The surface this nanobody covers is made of one helix, the loop leading into it, and the end of a second helix, a patch that mixes greasy side chains with polar and charged ones. It belongs to NusA, a probable transcription termination protein from Methanobacteriales. Every structure here is computed, as is every verdict on whether binding rises, falls or holds; nothing is measured.

Target sequence: MSIKFNSNEIRYIALFESMTGAMVKDCLVDEDHSKVTYVVKNGDMGLAIGKGGSTVNKVKRAVDKGVEIVEHSDDPTVFIKNLLAPAQLKSIKVLKKESGETIATVTADNTNKRIAIGKDGVNIERAKLLANRQHNISNIILK

Starting nanobody: DVQLVESGGGLVQPGGSLRLSCAASESIFRRSVMAWYRQGPGEQRELVAVIAKIGYTAYADSVKGRFTISRDNAKNMVYLLMSNLRPEDTAVYYCNRSENVPWGQGTQVTVSS

Residues are numbered sequentially along each chain, not by an antibody scheme. All mutations are in the nanobody, and each mutant is compared with the parent sequence, the best design up to that point.

With serine in place of Val33 and leucine in place of Lys53, predicted binding is greatly impaired. Val33, in CDR1, rests against the target's Tyr12, Leu15 and Val63, while Lys53, in CDR2, only grazes its Ala62. Serine may be too small and polar for that greasy patch, but the mutant has no reliable pose to confirm it.

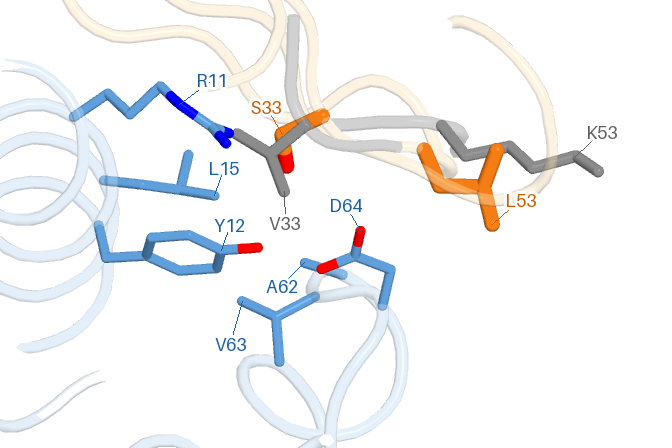
Ser33 and Leu53 overlaid on the parent pose near target Tyr12, Leu15 and Ala62, with old side chains gray, new ones orange and target residues blue. Only one of the repeated predictions is pictured each time, with dashes for its possible hydrogen bonds; the text goes by what most predictions agree on, which may be fewer bonds.

Isoleucine in place of Val50, arginine in place of Lys53 and leucine in place of Glu99 make a far poorer predicted binder. In the parent, Val50 lies against the target's Arg11 and Leu15, and Glu99, in CDR3, against its Asn6. No convincing complex emerges, and the blame cannot be divided.

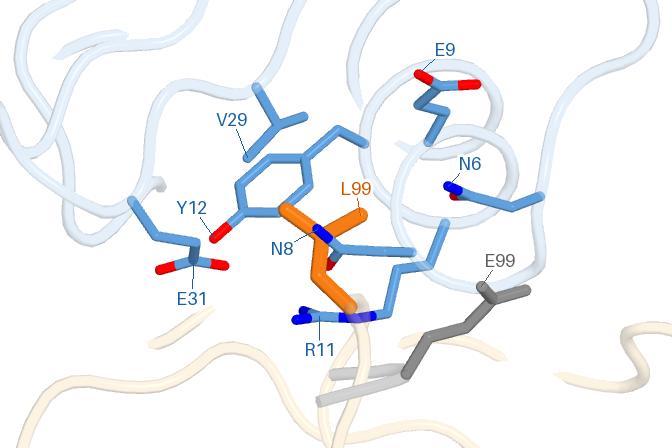
Leucine in place of Glu99, overlaid on the parent pose near target Asn6 and Asn8.

Introducing asparagine in place of Ser32, tyrosine in place of Val50 and lysine in place of Ser98 produces a large predicted loss in binding. Both serines scarcely reach the target, whereas Val50 sits right on the helix. A tyrosine ring might not fit there, though the mutant's placement is too uncertain to tell.

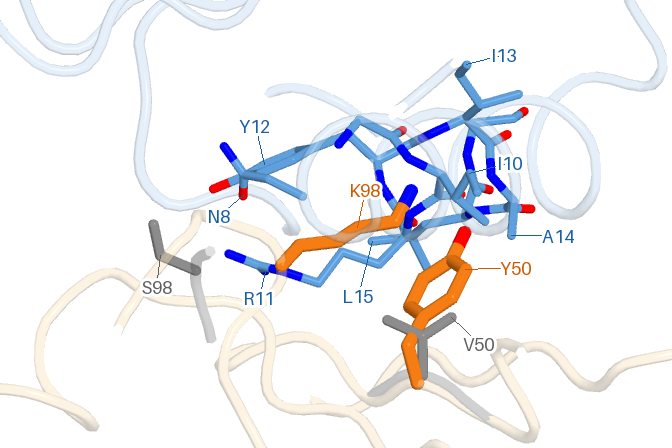
Tyr50 and Lys98 overlaid on the parent pose near target Asn8, Arg11 and Leu15.

With lysine in place of Arg31, glycine in place of Ala52 and tyrosine in place of Ser98, computed binding comes out much weaker, with no dependable pose. Glycine removes the methyl group that meets the target's Leu15 and Ala62, and tyrosine adds bulk near its Asn8 and Arg11. Either could matter.

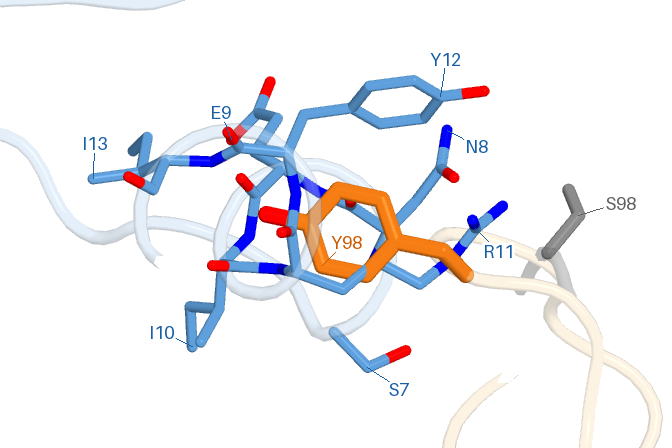
Tyrosine in place of Ser98, overlaid on the parent pose near target Asn8 and Arg11.

The mutant with tyrosine in place of Met34 and glutamate in place of both Ala35 and Tyr56 is a far weaker predicted hit. Ala35 touches the target's Arg11, and Tyr56 covers its Met19 and Ala62. Charge may be unwelcome at these close contacts, but without a trustworthy pose that remains a guess.

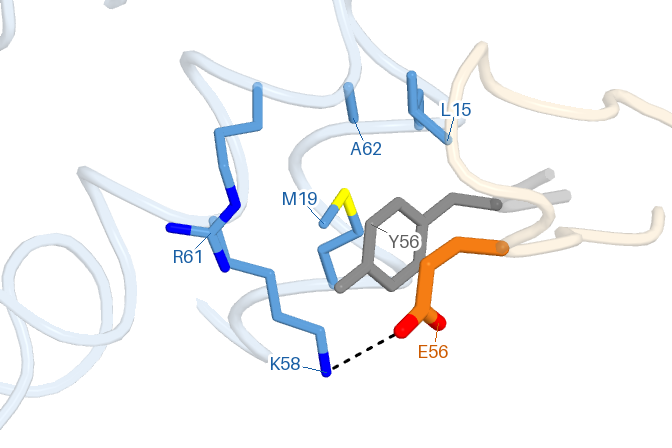
Glutamate in place of Tyr56, with target Leu15, Met19 and Ala62.

Glutamate in place of Ile54 improves predicted binding. Isoleucine touches the target's Arg61 and Ala62; glutamate keeps only Arg61, whose positive charge may suit it, although no salt bridge appears. Elsewhere, the binder's Lys53 gains a backbone-to-backbone hydrogen bond with target Ala62, and its Asn96 a backbone hydrogen bond to target Arg11, suggesting a better-seated interface. This mutant becomes the parent sequence.

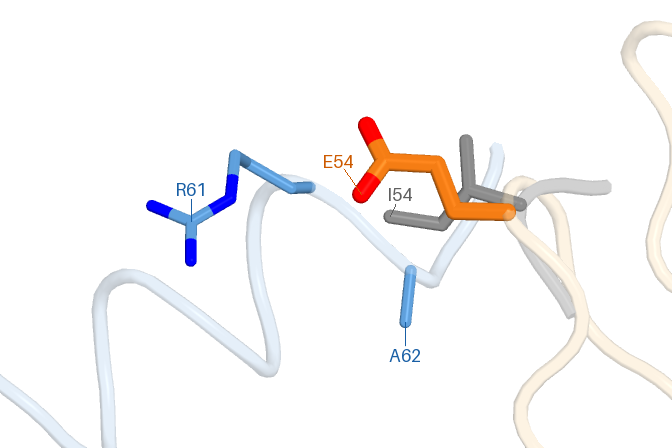
Glutamate in place of Ile54, beside target Arg61 and Ala62.

Proline in place of Thr57 and aspartate in place of Glu99 together make a better predicted binder. Position 57 just brushes the target's Ser18, before and after. Glu99 lies close to the like charge of target Glu31, whereas the shorter aspartate avoids it, keeps the contact with target Asn8 and hydrogen bonds to target Ser7. That plausibly helps, though proline may contribute too. Both mutations are carried forward.

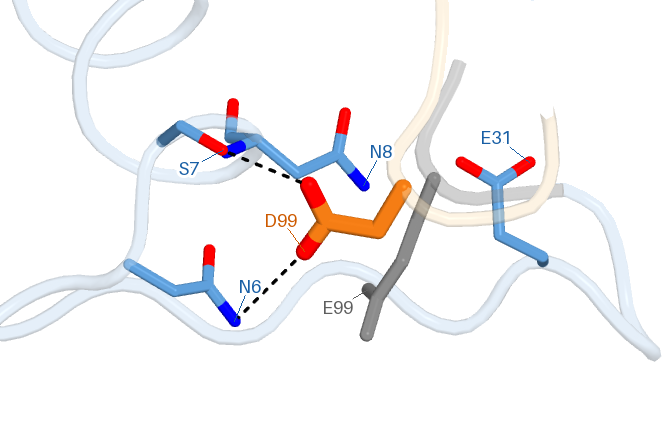
Aspartate in place of Glu99, with target Ser7, Asn8 and Glu31.

Asparagine in place of Ala58 produces a large drop in predicted binding. Alanine nestles against the target's Leu15; asparagine gives that up and hydrogen bonds to its Ser18. The new bond apparently cannot repay the loss of a snug nonpolar fit.

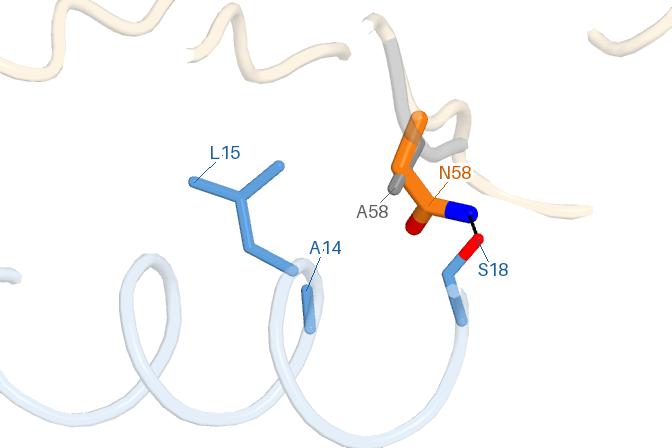
Asparagine in place of Ala58, with target Ala14, Leu15 and Ser18.

With phenylalanine in place of Arg31, arginine in place of Tyr56 and tyrosine in place of Ser98, modelled binding comes out far weaker. In this parent, Tyr56 hydrogen bonds to the target's Ser18 and leans on its Met19, while Ser98 hydrogen bonds to its Glu31. Both interactions are put at risk, and the mutant finds no clear pose.

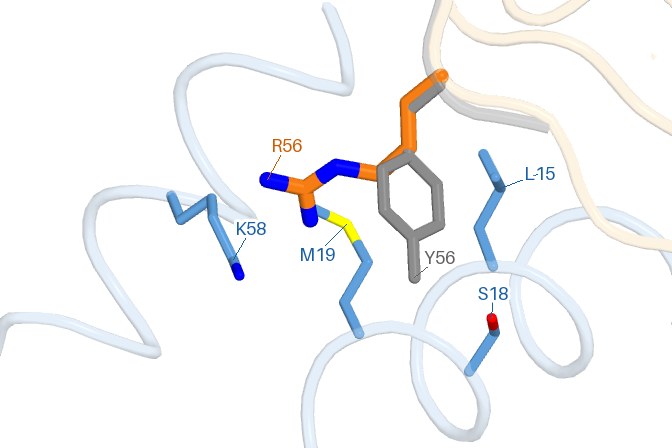
Arginine in place of Tyr56, overlaid on the parent pose near target Ser18 and Met19.

Glutamine in place of Asp99 gives a comparable predicted hit, and the parent stays. The hydrogen bond to the target's Ser7 goes, leaving only glancing contact with its Asn8 and Glu31. That bond therefore seems dispensable, perhaps because neutral glutamine also avoids repelling Glu31.

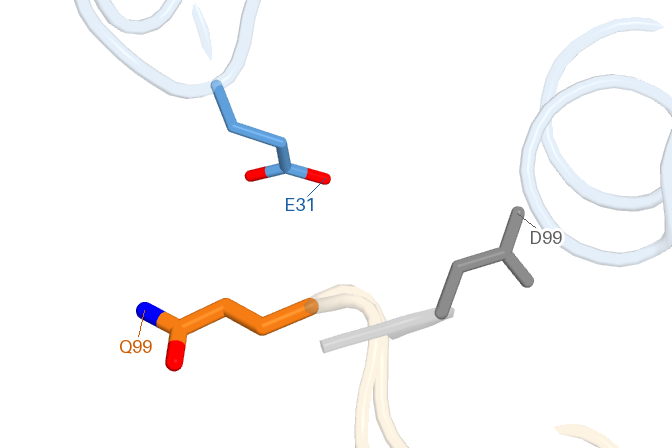
Glutamine in place of Asp99 near target Glu31, with the parent overlaid on the new pose.

Proline in place of Ser98 severely impairs predicted binding, leaving no credible pose. Proline lacks the hydroxyl that can hydrogen bond to the target's Glu31, and it constrains the CDR3 backbone. This mutation suffices on its own, which casts suspicion on the earlier replacements of Ser98.

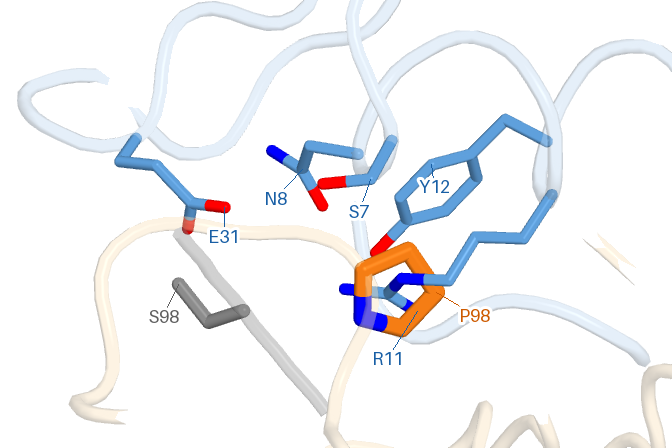
Proline in place of Ser98, overlaid on the parent pose near target Asn8 and Glu31.

Isoleucine in place of both Lys53 and Ser98, with valine in place of Glu54, makes a much poorer predicted binder. Lys53 and Glu54 both meet the target's Ala62, and Ser98 bonds to its Glu31. Turning them all greasy yields no settled complex, and their separate effects are unknown.

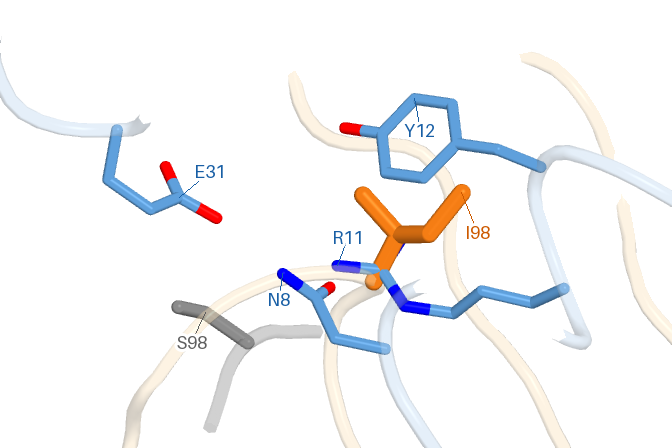
Isoleucine in place of Ser98, overlaid on the parent pose near target Arg11 and Glu31.

Asparagine in place of Ser98 produces a loss in predicted binding. It touches the target's Asn8 but drops the hydrogen bond to its Glu31. Polarity alone seems insufficient here; serine's small size and hydroxyl probably both count.

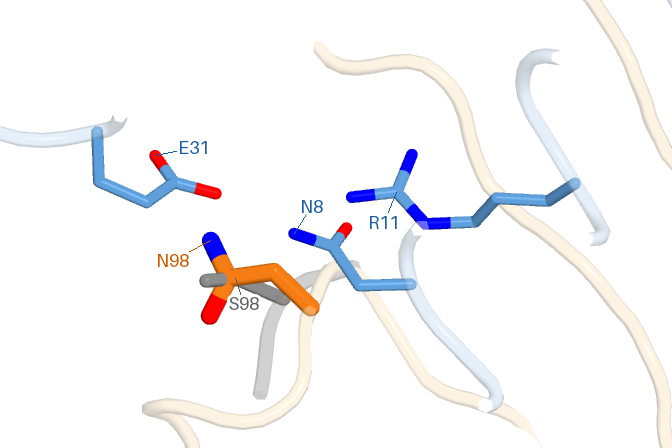
Asparagine in place of Ser98, with target Asn8, Arg11 and Glu31.

With serine in place of Arg31, leucine in place of Val33 and glycine in place of Val101, predicted binding comes out stronger. Leucine keeps the backbone hydrogen bond to the target's Arg11 and the contact with its Leu15, and trades its Val63 for packing against Arg11 and Tyr12. Ser31 and Gly101 make no lasting contact. The binder's Asp99 gains hydrogen bonds to target Asn8 and the backbone of Glu9 and Ile10, while the binder's Tyr37 lets go of target Ser7 and its Ala52 of target Leu15. No one mutation can take the credit, and all three enter the parent sequence.

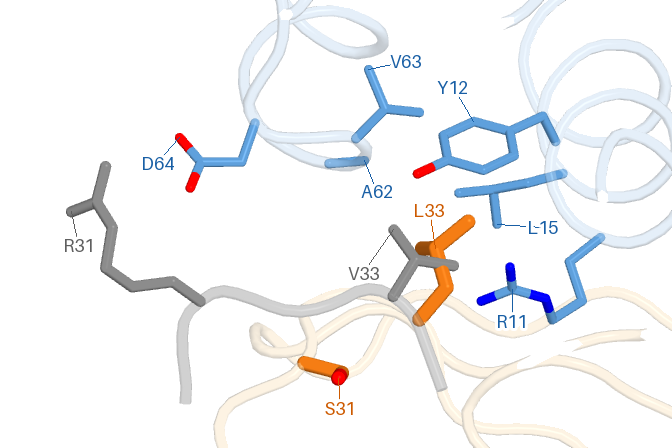
Leu33 and Ser31 in place of valine and arginine, with target Arg11, Tyr12, Leu15 and Asp64.

Proline in place of Arg97 gives a weaker predicted hit. The backbone hydrogen bond to the target's Arg11 survives, but the binder's Asp99 loses its bonds to the backbone of target Glu9 and Ile10 and now touches target Ser7. Proline probably bends CDR3 away from its preferred fit.

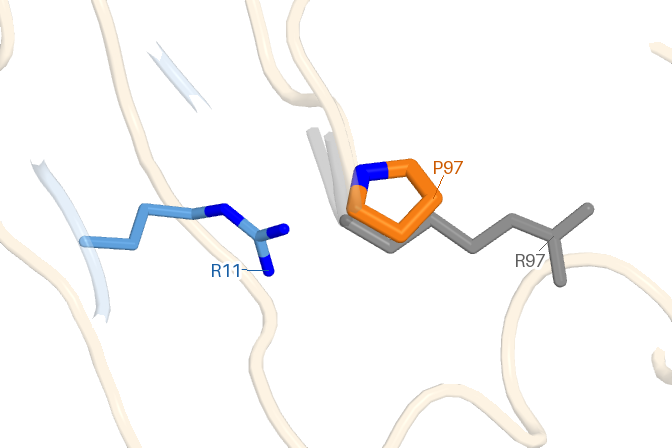
Proline in place of Arg97, beside target Arg11.

Alanine in place of Ser32 leaves predicted binding essentially unaltered and is not kept. Serine skims the target's Ala62, Val63 and Asp64, while alanine settles against Val63. This small contact at the rim seems to add little.

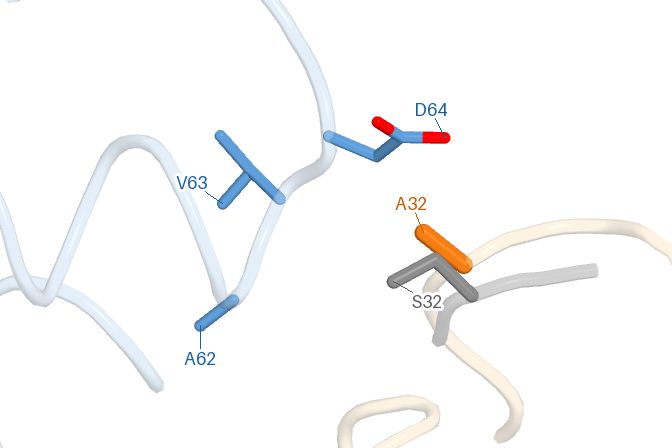
Alanine in place of Ser32, with target Ala62, Val63 and Asp64.

Lysine in place of Arg97 makes an equivalent predicted binder, so arginine stays. Both hydrogen bond to the target's Arg11 through their backbone, and lysine presumably preserves a loop shape that proline disturbs.

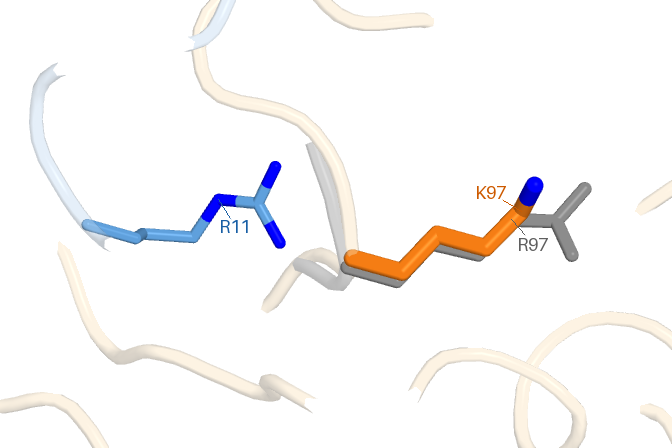
Lysine in place of Arg97, beside target Arg11.

Phenylalanine in place of Leu33, glutamate in place of Val50 and threonine in place of Tyr56 produce a steep loss in predicted binding. All three parent residues touch the target's Leu15. Added bulk, buried charge or the lost ring could each be responsible, and no reliable pose distinguishes them.

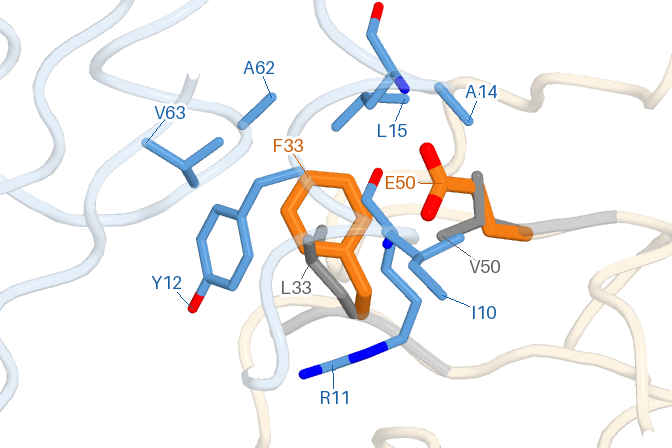
Phe33 and Glu50 overlaid on the parent pose near target Arg11, Tyr12 and Leu15.

The best design carries Ser31, Leu33, Glu54, Pro57, Asp99 and Gly101. It is predicted to bind far better than the starting nanobody, though confidence in its modelled interface is only moderate.

Final nanobody: DVQLVESGGGLVQPGGSLRLSCAASESIFRSSLMAWYRQGPGEQRELVAVIAKEGYPAYADSVKGRFTISRDNAKNMVYLLMSNLRPEDTAVYYCNRSDNGPWGQGTQVTVSS

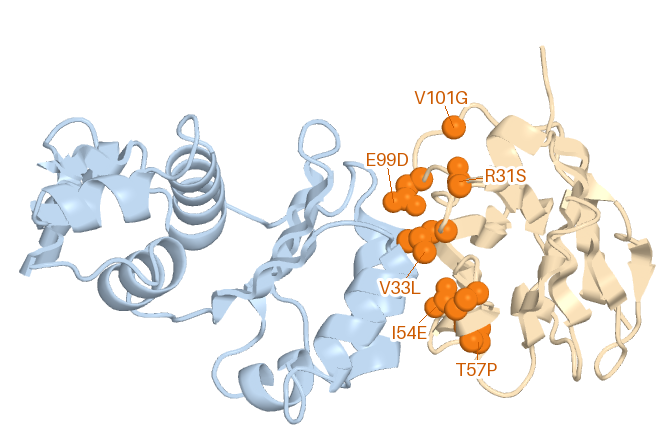
The final complex, with the target pale blue, the binder pale orange and the changed side chains as orange spheres.

The predictions favor a binder that surrounds the target's Arg11 and Leu15. Nonpolar Leu33, Ala35, Leu47, Val50 and Ala58 cover that helix, while the binder's Tyr56 spans target Leu15, Ser18 and Met19, and its Ala52 and Glu54 meet target Ala62. At position 54, glutamate is preferred to isoleucine.

In CDR3, the models favor serine at 98, which ends up hydrogen bonded to the target's Asn8, and arginine or lysine at 97. Aspartate at 99 finishes by bonding to the backbone at the start of the target helix and forming a salt bridge with Arg11, although glutamine does as well in an earlier parent.

They disfavor proline at 97 or 98, asparagine at 58 or 98, and possibly a long acidic side chain reaching toward target Glu31. Replacing the binder's Val50 or Tyr56 also looks risky, though those positions change only alongside others.